Q: The target is a bacterial DUF4440 domain-containing protein, with this sequence: MSESFADEAAVLDLWRQLHDAWGRGDADGYAALFTEDADYVVFDGSRLKGRAEIAENHRPLFERFMKGSRLESEPASVRLLAPGVALVHGKGAILMAGQKRPSRGRLSVQTLVAVNREGRWRFTAFQNTRYRPFAQTLLGRVLMLLAPKGPVSVTSSALPARAGDSVSPSR

The starting minibinder is: MSLVEKYRLSFAYILDFLPFDDEGRELKKKFLSKKEDRRLFREYLKENRGRYSEEQLAEIESIFDELDRE

A: All structures and outcomes here are computed, with binding judged from modelled interfaces rather than measured.

Q: Binder R51, in helix 3, forms a salt bridge with target D44 and a hydrogen bond to its backbone. What does R51S do?

A: It is predicted to be tolerated. Serine makes no lasting target contact, so those links appear dispensable here. The starting design remains the current lead.

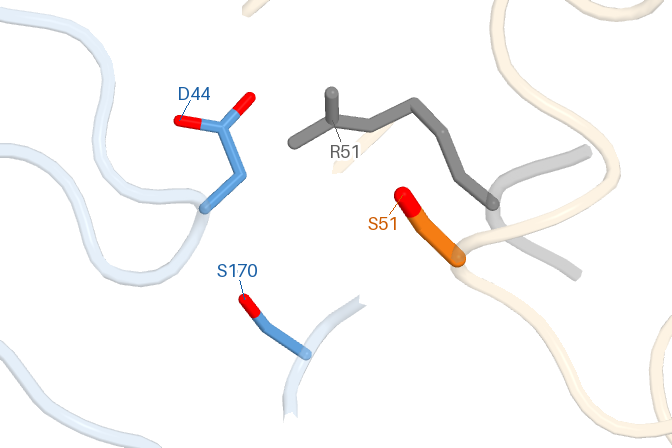
R51S beside target D44 and S170, with the old side chain gray, the new one orange and target residues blue. The close-ups each come from a single predicted structure, whose polar contacts are dashed; only those that persist from model to model count as bonds in the text.

Q: Also in helix 3, D37 pairs with target R64 and rests against target F65. What about D37R?

A: The edit is predicted to be severely damaging and is dropped. No reliable binding pose emerges, probably because an attraction to R64 becomes a repulsion.

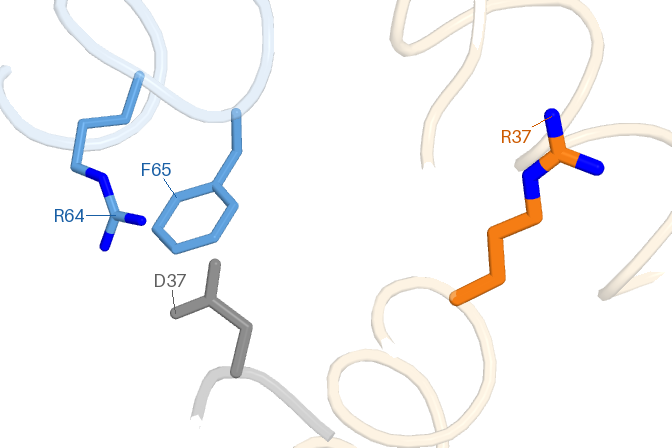
D37R laid onto the earlier pose, with target R64 and F65.

Q: I14, in helix 1, only grazes target F65. How does I14E fare?

A: It is predicted to be highly damaging and is discarded. The complex cannot be modelled with confidence. Glutamate may put a charge in nonpolar surroundings, or disturb the binder's own fold.

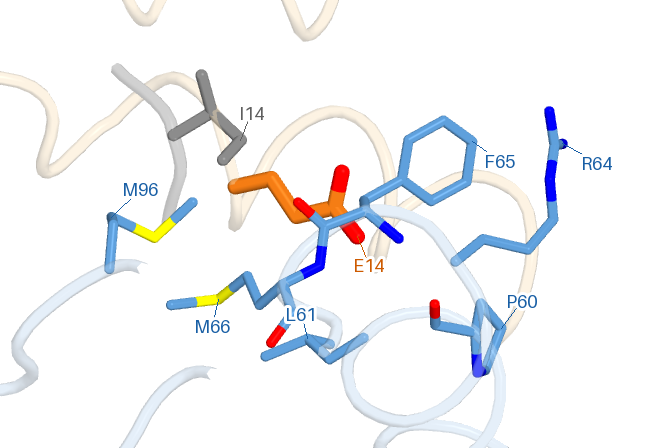
I14E laid onto the earlier pose, near target L61, F65, M66 and M96.

Q: F11 in helix 1 touches target F65, L27 in helix 2 touches target M96, and D37 meets both R64 and F65. What comes of F11L/L27Y/D37S?

A: The combination is predicted to be very damaging and is not kept. Its placement on the target is uncertain. Losing the acid that pairs with R64 would fit the D37R result, but the other edits could also be responsible.

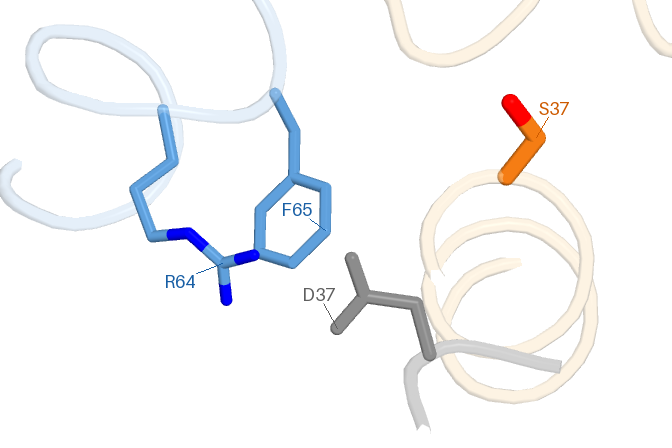
D37S laid onto the earlier pose, with target R64 and F65.

Q: K34, in a binder loop, lies near the like charge of target R64. And K34T?

A: This is predicted to be tolerated, with no gain, so lysine stays. Threonine has no stable target contact, and binder F17 loses touch with target R130. The repulsion it removes was probably minor.

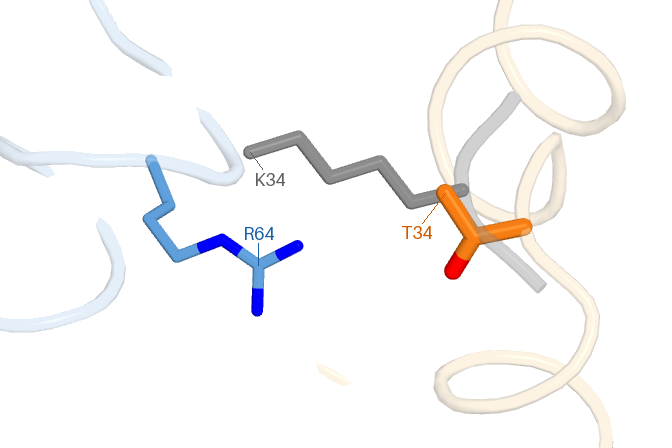
K34T beside target R64.

Q: In helix 1, K6 touches target P60, L9 nestles among target V42, N57, H58 and L61, and A12 meets target F43. What about K6Y/L9R/A12V?

A: Together they are predicted to be severely damaging, and are dropped. No dependable pose results. Forcing a charged arginine into leucine's snug site is a plausible cause, though that edit is not isolated.

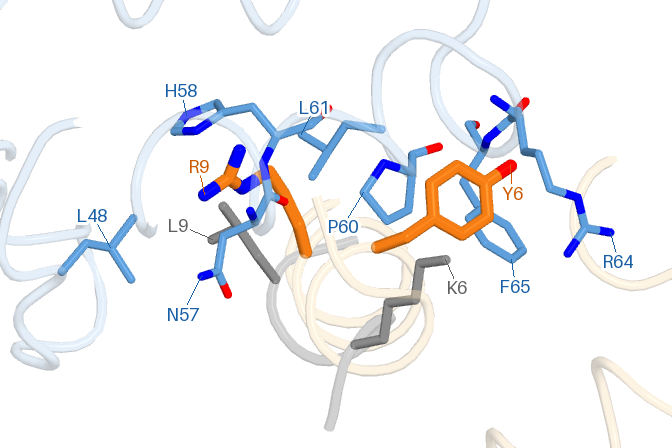
L9R and K6Y laid onto the earlier pose, near target N57, H58, P60 and L61.

Q: Y13, in helix 1, lies against target F43, L61, M66 and I94. What happens with Y13F?

A: The swap is predicted to be tolerated, but is not adopted. The pose shifts, and phenylalanine keeps F43, M66 and I94 while exchanging L61 for M96. Binder E23 gains a hydrogen bond to target Q99, while binder L18 and P19 lose target M96 and S103. In this nonpolar patch, the ring seems to matter more than the hydroxyl.

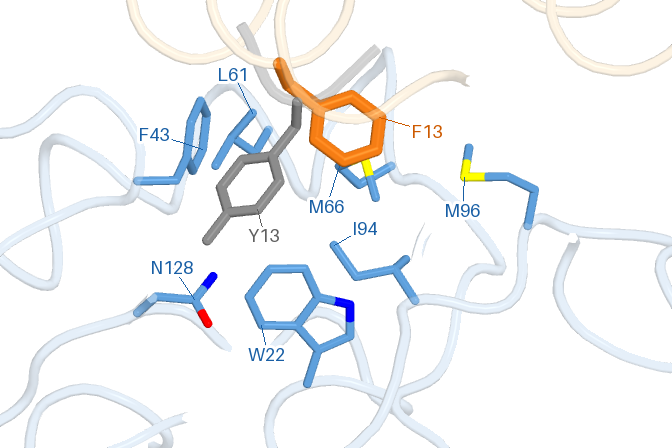
Y13F among target F43, L61, M66, I94 and M96.

Q: F31, in helix 2, leans on target F65. How does F31L compare?

A: It is predicted to be advantageous, and this variant becomes the current lead. Leucine still meets F65, and binder F17 gains contact with target R106. A smaller hydrophobic side chain may let the binder settle more comfortably, although the contacts do not establish why.

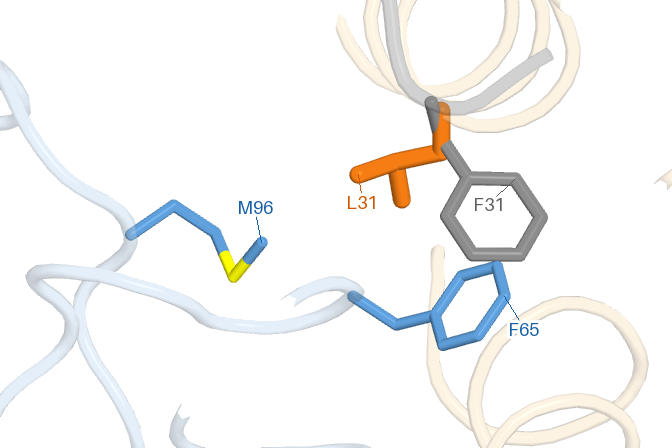
F31L with target F65 and M96.

Q: D16, in helix 1, touches target F43 and holds target R130 through a salt bridge and a backbone hydrogen bond. What does D16Y do?

A: It is predicted to be tolerated, leaving the current lead unchanged. Tyrosine keeps the backbone bond and lies against target F43, D44 and R130, while binder F17 reaches target S108. The ring's broader contact may make up for the lost charge pair.

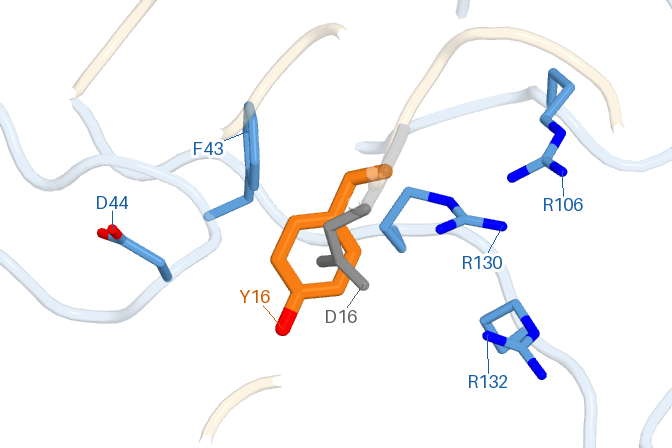
D16Y with target F43, D44, R106, R130 and R132.

Q: Binder F11 touches target F65, A12 touches F43, and D16 engages F43 and R130. What about F11Y/A12W/D16E?

A: This variant is predicted to be damaging and is set aside. The pose moves, and Y11 has no lasting contact. W12 meets target F43 and P169, while E16 keeps the R130 bridge but approaches the like charge of target D165. Binder L9 trades target V42 and N57 for F43, which binder Y13 loses. Added bulk may displace helix 1, but no single edit can be blamed.

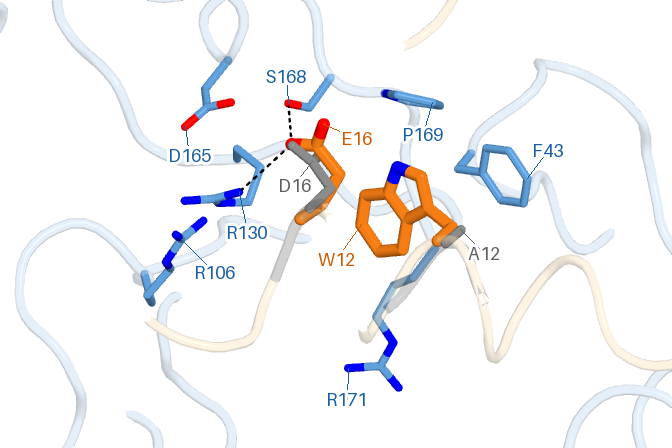
D16E and A12W near target F43, R130, D165 and P169, with the old binder laid onto the new pose.

Q: In helix 1, Y7 touches target P60 and F65 and hydrogen-bonds to R64, while R8 forms a salt bridge with target D44 and a hydrogen bond with S46. Binder L31 meets F65. How does Y7K/R8S/L31M fare?

A: It is predicted to be damaging, so the current lead stands. K7 keeps P60 and F65 without the R64 bond, and S8 makes no steady contact. M31 touches target F65 and M96 and forms a backbone hydrogen bond with R64. Binder K6, F17 and R51 also lose interactions. The polar links lost from helix 1 may outweigh the gains, though the edits cannot be separated.

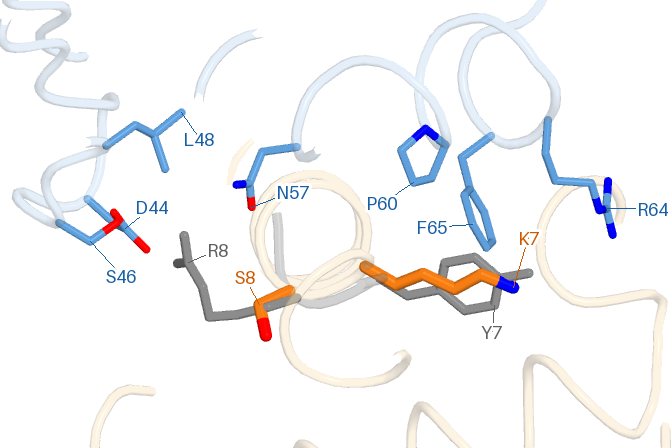
Y7K and R8S with target D44, S46, P60, R64 and F65.

Q: Binder L9 contacts target V42, N57 and L61, Y13 covers the patch around target F43 and I94, and K34 sits near target R64. What about L9F/Y13N/K34L?

A: The set is predicted to be strongly damaging and is dropped. F9 adds target F43 and H58, N13 no longer reaches I94, and L34 only brushes R64. Binder R51 loses its hydrogen bond to the target D44 backbone. A small polar residue in the nonpolar patch, or crowding at position 9, could explain it.

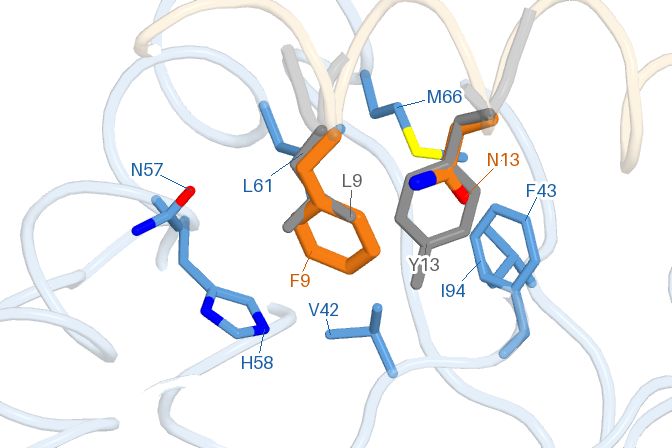
L9F and Y13N among target V42, F43, H58, L61, M66 and I94.

Q: R8 pairs with target D44 and hydrogen-bonds to target S46. What does R8D do by itself?

A: The charge reversal is predicted to be severely damaging and is not kept. Aspartate finds no stable partner, and binder R51 again loses its bond to the D44 backbone. Beyond removing arginine's interactions, it probably brings a negative charge too close to an acidic part of the target.

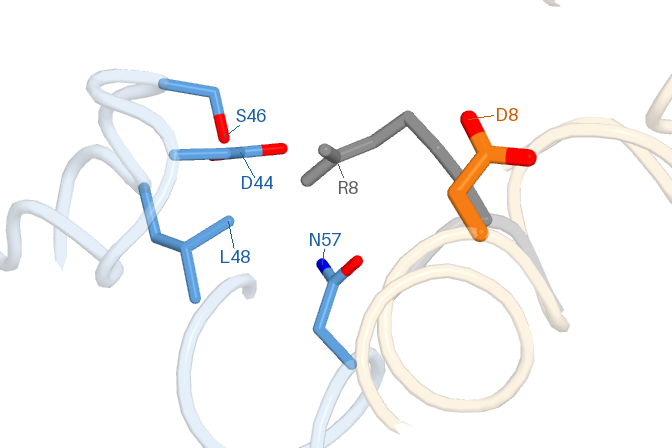
D8 replacing R8 (R8D) near target D44, S46, L48 and N57.

Q: E23, in helix 2, has no lasting target contact. And E23A?

A: It is predicted to be tolerated, and the current lead holds. Alanine makes no steady contact either, though binder F17 loses target R130. The position appears peripheral.

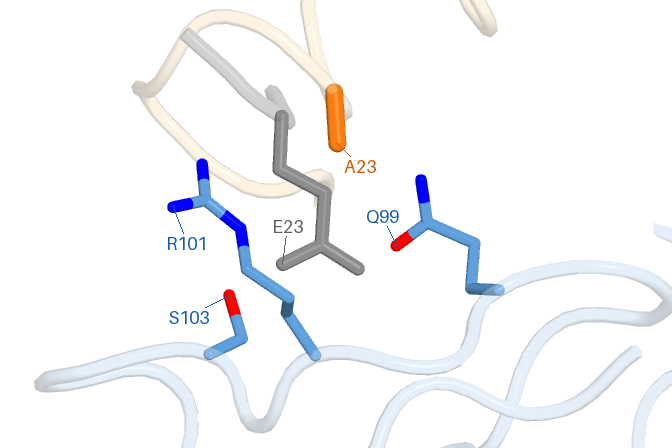
E23A near target Q99, R101 and S103.

Q: Binder K6 touches target P60, loop residue L18 skims target R106, and R51 has its salt bridge and hydrogen bond with target D44. What comes of K6S/L18W/R51K?

A: This combination is predicted to be advantageous and becomes the current lead, with F31L retained. S6 lightly touches target E56, N57 and P60, W18 rests on target M96, and K51 keeps the D44 salt bridge. Binder M1 now meets target E53 and E56, and binder E5 forms a backbone hydrogen bond with N57. Binder R8 leaves D44 and S46, and F11 leaves F65. Serine may let the start of helix 1 approach more closely while tryptophan adds nonpolar contact, but the credit cannot be divided.

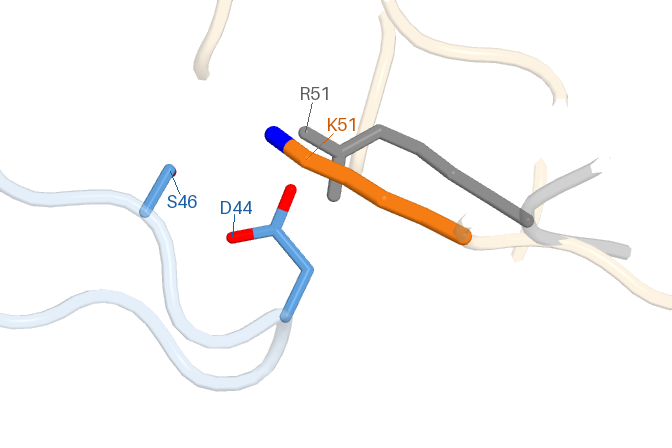
R51K with target D44 and S46.

Q: D16 now touches target F43, forms a backbone hydrogen bond with R106, and pairs with R130 and R132. Binder W18 meets target M96, and loop residue Y52 grazes target D44. What about D16Y/W18M/Y52I?

A: These edits are predicted to be tolerated, and are not carried forward. In a shifted pose, Y16 lies against F43 and D44, M18 just brushes target M66, and I52 has no steady contact. Binder F11 regains target F65, A12 moves from F43 to D44, and Y13 reaches target W22, while M1 loses E56 and F17 loses M66. Gains and losses seem to balance.

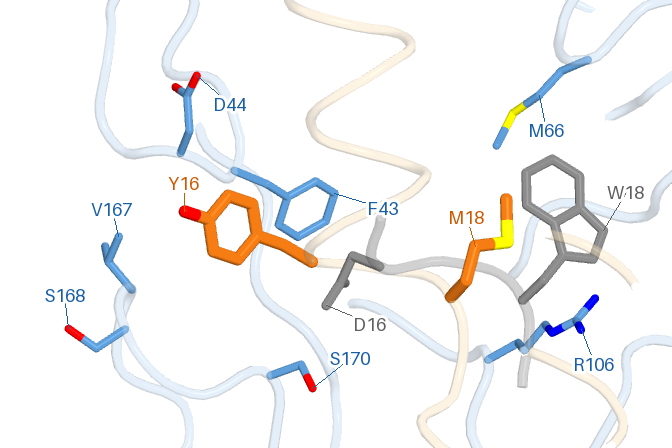
D16Y and W18M with target F43, D44, M66 and R106.

Q: Which design is best overall?

A: The one carrying K6S/L18W/F31L/R51K. Its modelled interface is confident, and it is predicted to bind far better than the start. Its sequence is: MSLVESYRLSFAYILDFWPFDDEGRELKKKLLSKKEDRRLFREYLKENRGKYSEEQLAEIESIFDELDRE

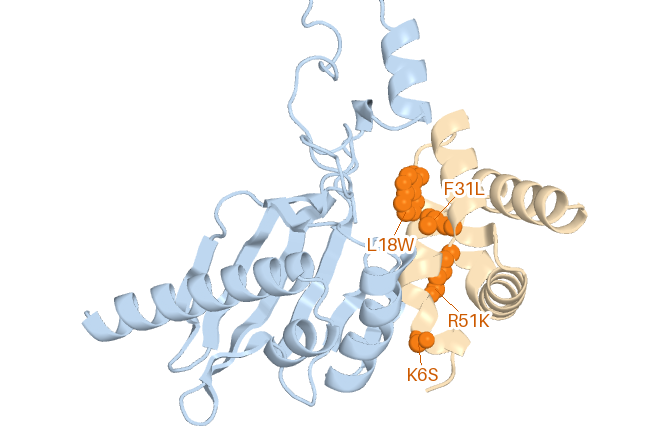
The final complex, with the target pale blue, the binder pale orange and the side chains that differ from the start as orange spheres.

Q: What does this target want from a binder?

A: The predictions favor a hydrophobic face along helix 1 and the following loop. Leucine at 9 fits among target V42, N57, H58 and L61, and alanine at 12 sits against F43. An aromatic ring at 13 covers F43, M66 and I94, with binder F17 and W18 extending the contact to target M96. Target F65 is surrounded by binder Y7, S10, I14 and L31, and leucine is preferred to phenylalanine at 31.

Among charged residues, the predictions favor an acid at 37 facing target R64, and arginine at 8, which pairs with target E53 in the final model and D44 earlier. Position 16 accepts aspartate or tyrosine, and positions 23, 34 and 51 appear forgiving.

The clearest things to avoid are an acid at 8 or 14 and arginine at 37. A charged or larger residue at 9, more bulk at 12 and a small polar residue at 13 also look unfavorable, though that evidence comes only from combined edits.